# Shaping a minibinder against a neuroglobin-like protein

The target was a neuroglobin-like protein from Branchiostoma.

Target sequence: MGTIADGEGTELNGYGGEKEPGGGHGGPLTQEQVHGIKETWAILAQDPVERGVDLFMKIFEEDPDLKKLFYFADDGRELSREDQRMRSHGERVMEAVGGAVDSLGDLTAVVPVLTELGALHHKYGVQPSYFDTVGAALIYILETNLGDKLTPSIRQGWVLVYGIVGATMKKGMQQAMDHQNMAKTRP

Starting binder: MELARYWLRLLRRFIARTTDPRMRRLLRRIYDFVQEVKERGEEDRRGELFLEQQFTIVAAVASLSSQSQ

The two are predicted to dock like this:
Amino acid sequence: MGTIADGEGTELNGYGGEKEPGGGHGGPLTQEQVHGIKETWAILAQDPVERGVDLFMKIFEEDPDLKKLFYFADDGRELSREDQRMRSHGERVMEAVGGAVDSLGDLTAVVPVLTELGALHHKYGVQPSYFDTVGAALIYILETNLGDKLTPSIRQGWVLVYGIVGATMKKGMQQAMDHQNMAKTRP
Amino acid sequence: MELARYWLRLLRRFIARTTDPRMRRLLRRIYDFVQEVKERGEEDRRGELFLEQQFTIVAAVASLSSQSQ
Repeated sequence: MGTIADGEGTELNGYGGEKEPGGGHGGPLTQEQVHGIKETWAILAQDPVERGVDLFMKIFEEDPDLKKLFYFADDGRELSREDQRMRSHGERVMEAVGGAVDSLGDLTAVVPVLTELGALHHKYGVQPSYFDTVGAALIYILETNLGDKLTPSIRQGWVLVYGIVGATMKKGMQQAMDHQNMAKTRP
Repeated sequence: MELARYWLRLLRRFIARTTDPRMRRLLRRIYDFVQEVKERGEEDRRGELFLEQQFTIVAAVASLSSQSQ
């Protein structure tokens, strides 16, 4: 009697570590999410200049303080969507995101380099909240340009990937702040 | 040391190691822009590089990690 081992899942109690995890937790994304991120990005990338401008305009709308970081936005004048410096910069950002999307996979190797980059940015006036603003703006332009094609699962995939990037950068910034404070308290 | 100088050194290493022509073209384009920022003497315009750097790092490191597969 007593028969049914829960679908032979006894060997699966640890997330099936050896097997391909299916992209659940340790790999931050499912294969469906990876595919969806690539598909949704391909749509945005059809007009990278306009989408890059959309990104900057949304960032600055959400937090005008970020304008101080960008030469083309820090001159006291109303920023036009036609500003060639913003358009060029936005295109480069979109291309960089596309490169990240194309290479999407295990982010473990990225962590040390992003941590160091975060530490460096602390000294140059970047605030931790700026990463949250950027992430929200990215999601916003995806939502407004994709509608129902950005399913909840794919949206969650985008949130997770950028969340890891932002959190890692913020961790580096925090470590730099902690080291600076300790130096101030030493004789 | 300037942020732009640090970044250029890192980009040179990525460009030398990548075998993917599309990734190499992206990295060279970013390299040229950072060189322009450095030549303007505006190395403290760190926000101009803020967005590209995080995404470019992800792209380059993830690509290099998969190359040896």

All structures and mutation effects described here came from computation, and none was measured in the laboratory.

## Binder helices 2 and 3

Round 1 changed E to K at position 2, L to M at 26, R to V at 29 and A to E at 62, giving a far poorer predicted binder than the start. On helix 2, L26 had rested against target E95 and A96, while R29 formed a salt bridge with E95. A62 had touched target S103, and E2 only grazed the target. Losing the salt bridge may have hurt, but the variant could not be placed reliably, and the start remained the current lead.

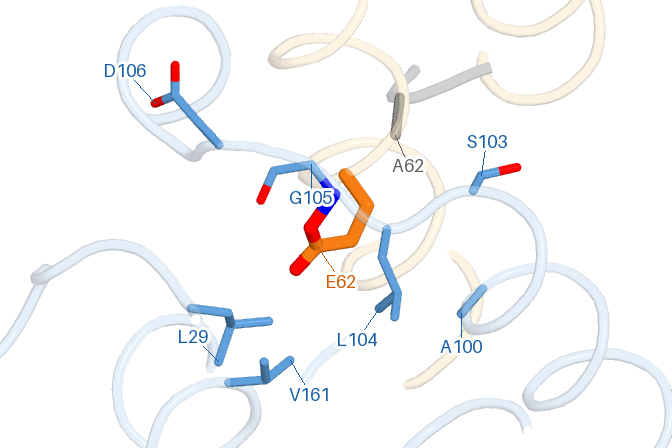
A to E at position 62, with the old side chain gray, the new one orange and target residues, including S103 and D106, blue. Throughout, dashed lines are the polar contacts of just the one model drawn; the text goes by what most predictions agree on, which may be fewer bonds.

Round 2, F to L at position 33 and E to Q at 48, was predicted to diminish binding sharply. F33 had leaned on target H89 and R92, and E48 had hydrogen-bonded to target H89 and the Y71 backbone. No trustworthy complex emerged to show which mutation mattered, and both were dropped.

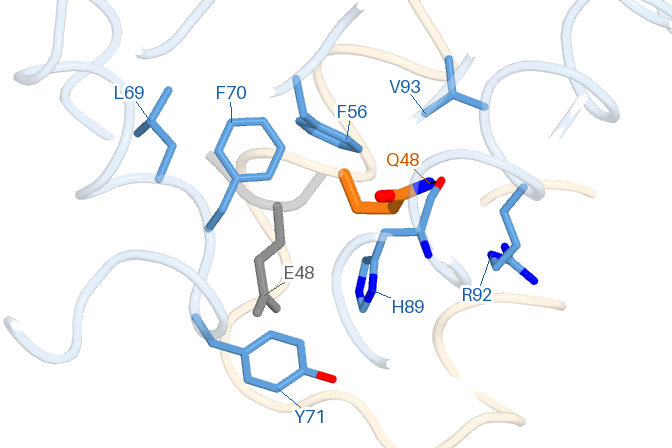
E to Q at position 48, near target F70, Y71 and H89.

Round 3 combined R to K at position 29, R to V at 46, F to K at 55 and V to I at 58. It gave a much poorer predicted binder, with no dependable placement, and was discarded. F55 had nestled against target A96, V97 and Y162, so burying a charged lysine there was a plausible cause, though not an isolated one.

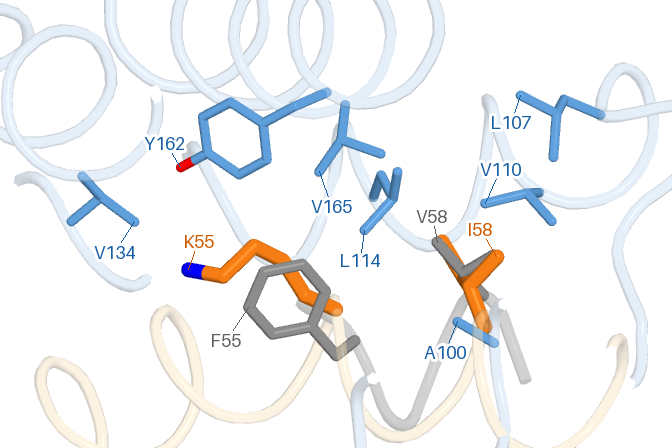
F to K at position 55 and V to I at 58, overlaid on the earlier pose near target A100, V134 and Y162.

Round 4, S to Q at position 63, was predicted to boost binding and became the current lead. Both side chains merely brushed target S103, and binder E52 lost its hydrogen bond to target H89, so the contacts did not explain the gain.

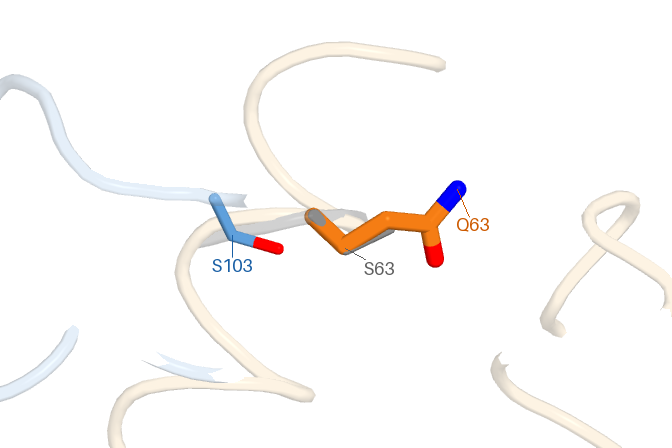
S to Q at position 63, beside target S103.

Round 5 changed E to V at position 2, R to Q at 40, and E to Q at both 42 and 52, making a far poorer predicted binder that was set aside. The first three positions had scarcely met the target, whereas E52 had formed a salt bridge with target R92. Neutral glutamine could not supply that charge, a likely explanation, although the variant's placement was uncertain.

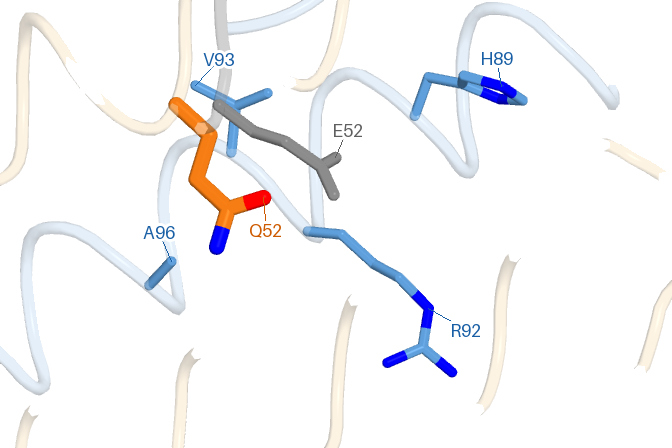
E to Q at position 52, near target H89, R92 and V93.

## The hydrophobic pocket around target F131

Round 6, Y to W at position 6 and Q to M at 54, produced a better predicted binder, and both mutations were carried forward. On helix 1, W6 preserved the hydrogen bond to target E116 and additionally reached L117. On helix 3, M54 gave up a hydrogen bond to target Y162 and settled among F131, V165 and M169. A flexible, nonpolar side chain seemed to suit that pocket, though the credit could not be divided.

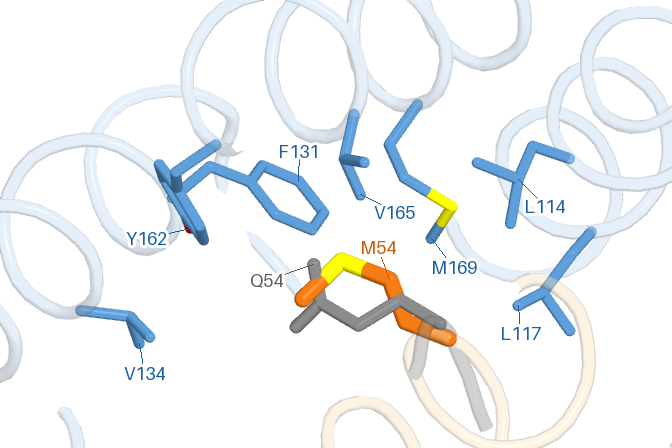
Q to M at position 54, among target F131, Y162, V165 and M169.

Round 7 introduced F to L at position 33, F to Y at 50, I to L at 57 and Q to R at 63, together predicted to diminish binding greatly. F50 had been enclosed by target residues including L66, F70 and F131, and I57 had met target V113, L114 and L117. An added hydroxyl or altered branching may have fitted poorly, and L33 had also appeared in round 2. No reliable structure separated these possibilities, and the current lead stood.

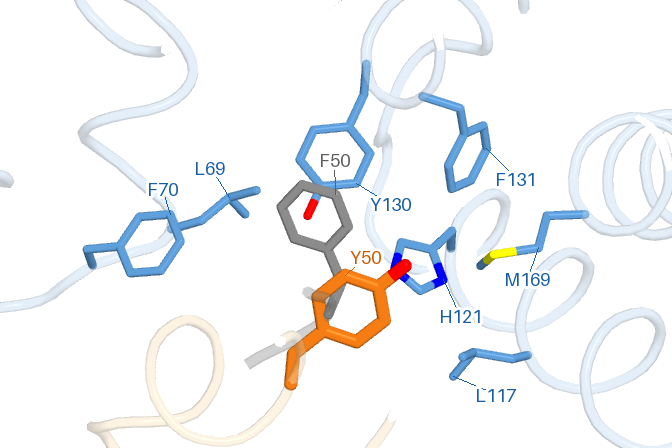
F to Y at position 50, near target F70, H121 and F131.

Round 8, E to D at position 52 and M back to Q at 54, yielded a much poorer predicted binder and was not kept. The shorter D52 retained the salt bridge to target R92 but no longer lay snugly against it. Q54 recovered its hydrogen bond to target Y162 while losing F131 and M169. Polar pairing apparently did not compensate for lost packing.

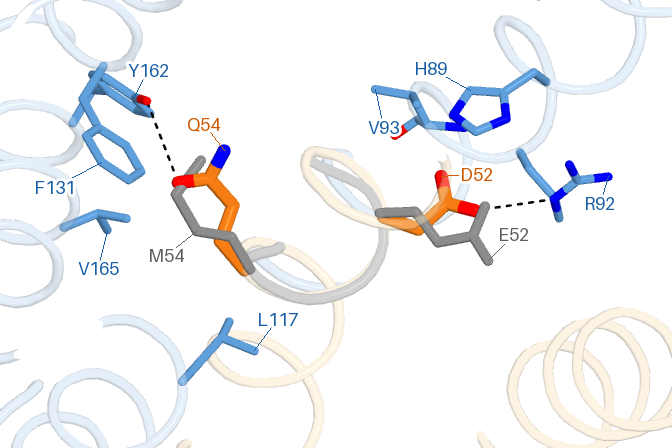
E to D at position 52 and M to Q at 54, with target R92, F131 and Y162.

## Along helix 3 and its preceding loop

Round 9 changed R to E at position 12, I to Q at 30, V to Q at 61 and A to L at 62. The set was predicted to boost binding and became the current lead. Where alanine had touched only target S103, L62 also reached L104, G105, L107 and V110, while Q61 hydrogen-bonded to the backbone of target A109. Positions 12 and 30 made little or no contact, so the gain probably arose on helix 3.

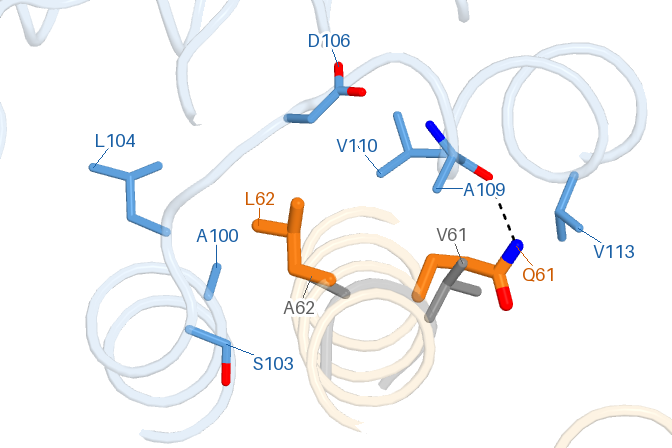
V to Q at position 61 and A to L at 62, near target S103, L104, A109 and V110.

Round 10 brought D to K at position 44, L to I at 51, Q to S at 53 and I to V at 57, giving a better predicted binder that took over as the current lead. In the loop, previously unengaged position 44 formed a main-chain hydrogen bond with target Y71. I51 added target V93 to leucine's contacts with F56 and V134. S53 lost a hydrogen bond to target H121, and V57 kept its neighbours. The new contacts, including a salt bridge from binder R29 to target E91, may have outweighed the losses.

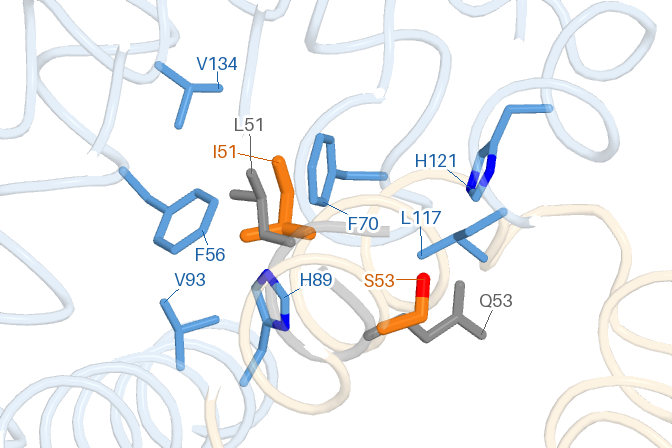
L to I at position 51 and Q to S at 53, with target F56, V93, L117 and H121.

Round 11 made W to Y at position 6, I to L at 51, M to L at 54 and Q to F at 63, and was predicted to diminish binding strongly. Y6 lost target V113, L51 held only target F56, and L54 only target M169, while position 63 stayed peripheral. Thinner hydrophobic packing was the likely cost, and none of these mutations was retained.

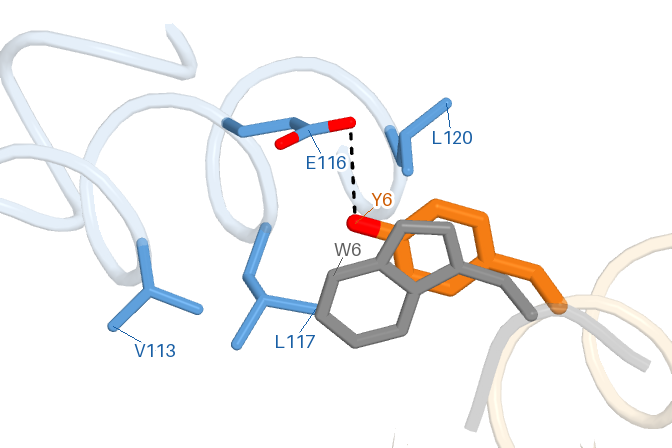
W to Y at position 6, beside target V113, E116, L117 and L120.

## The rim at target D102 and S103

Round 12, R to K at position 22 and S to A at 65, left predicted binding about the same and was not adopted. Lysine preserved the salt bridge to target D102, suggesting that either positive side chain served. Position 65 only skimmed target A109 in both forms.

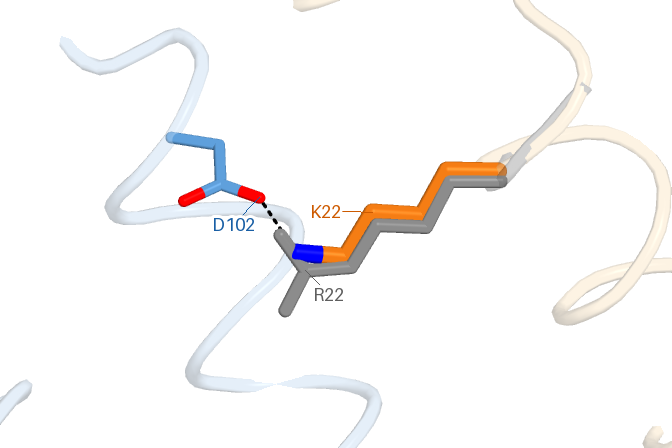
R to K at position 22, beside target D102.

In round 13, S to K at position 66 made little difference to predicted binding. Lysine met target S103 more closely than serine had, but also approached the like-charged target K38. These effects may have cancelled, and serine stayed.

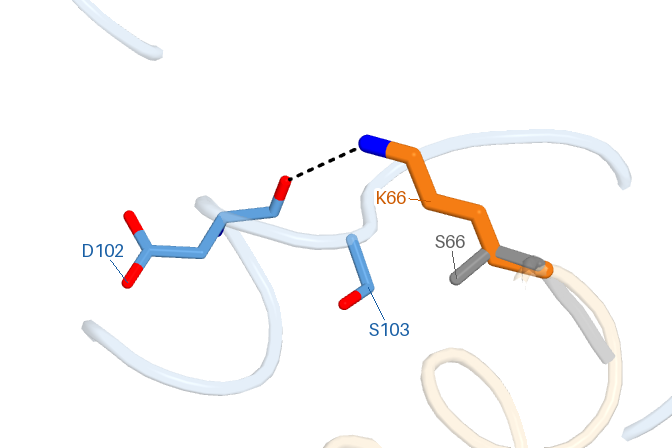
S to K at position 66, near target D102 and S103.

## Around target V93 and Y71

Round 14, I to R at position 51 and F to V at 55, gave a far poorer predicted binder that could not be positioned with confidence. Both original residues had pressed against target V93 and V134, with F55 also reaching A96, V97 and Y162. Arginine probably buried a charge while valine left a cavity, and neither was kept.

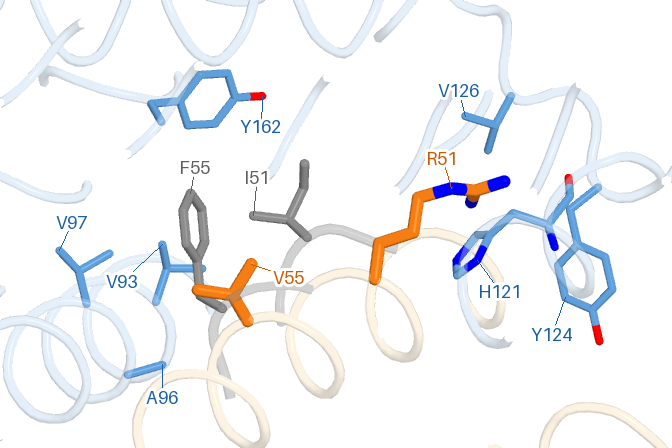
I to R at position 51 and F to V at 55, overlaid on the earlier pose near target V93, V97 and Y162.

Round 15 paired E to D at position 2 with R to H at 45, leaving predicted binding essentially unchanged and the current lead in place. D2 lost only glancing contacts. H45 still rested on target Y71 and removed a positive charge near target R92, but binder E48 lost its salt bridge to R92, perhaps offsetting that relief.

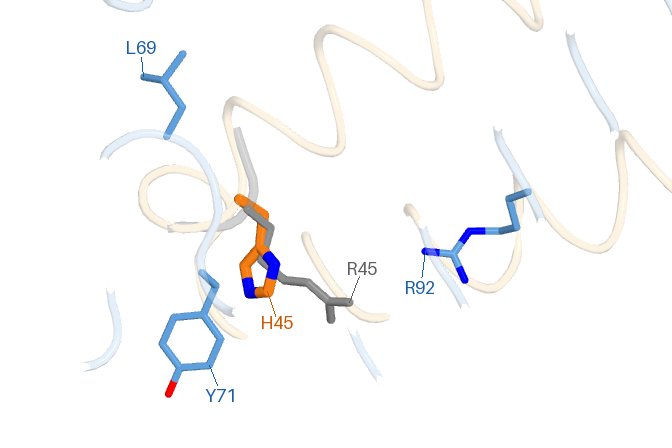
R to H at position 45, near target L69, Y71 and R92.

Round 16, R to H at position 45 alone, gave a comparable predicted binder and was not carried forward. The same trade around target R92 recurred, suggesting that position 2 had contributed little in the previous round.

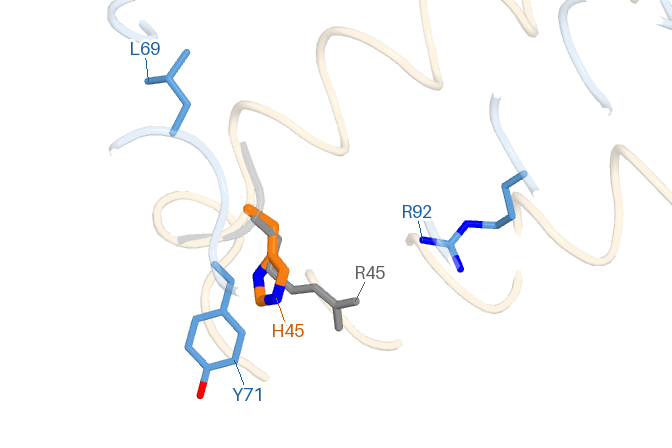
Target L69, Y71 and R92 around the R to H mutation at binder position 45.

## The interface as a whole

The best design came from round 10 and carried the mutations of rounds 4, 6, 9 and 10. It was a far better predicted binder than the start, with a confidently modelled interface.

Final binder: MELARWWLRLLERFIARTTDPRMRRLLRRQYDFVQEVKERGEEKRRGELFIESMFTVVAAQLQLSSQSQ

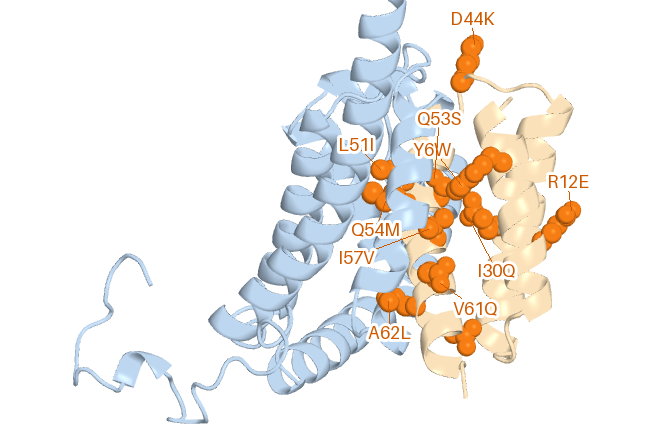
The final complex, with the target pale blue, the binder pale orange and side chains differing from the start as orange spheres.

The predictions favored a largely hydrophobic helix 3, although most mutations came in groups and individual preferences remained inferences. The core used aromatic F50 and F55, branched I51 and V57, flexible M54 and bulky L62, supported by W6 on helix 1. Around it, binder E48 and E52 paired with target R92, binder R29 with target E91 and E95, and either R or K at position 22 with target D102. The binder's backbone at position 44 hydrogen-bonded to target Y71.

Positions 45, 65 and 66 tolerated the mutations tried. The predictions disfavored variants that put a positive charge at 51 or 55, replaced F33 or F50, reduced packing at 54, or removed the charge at 29, 48 or 52.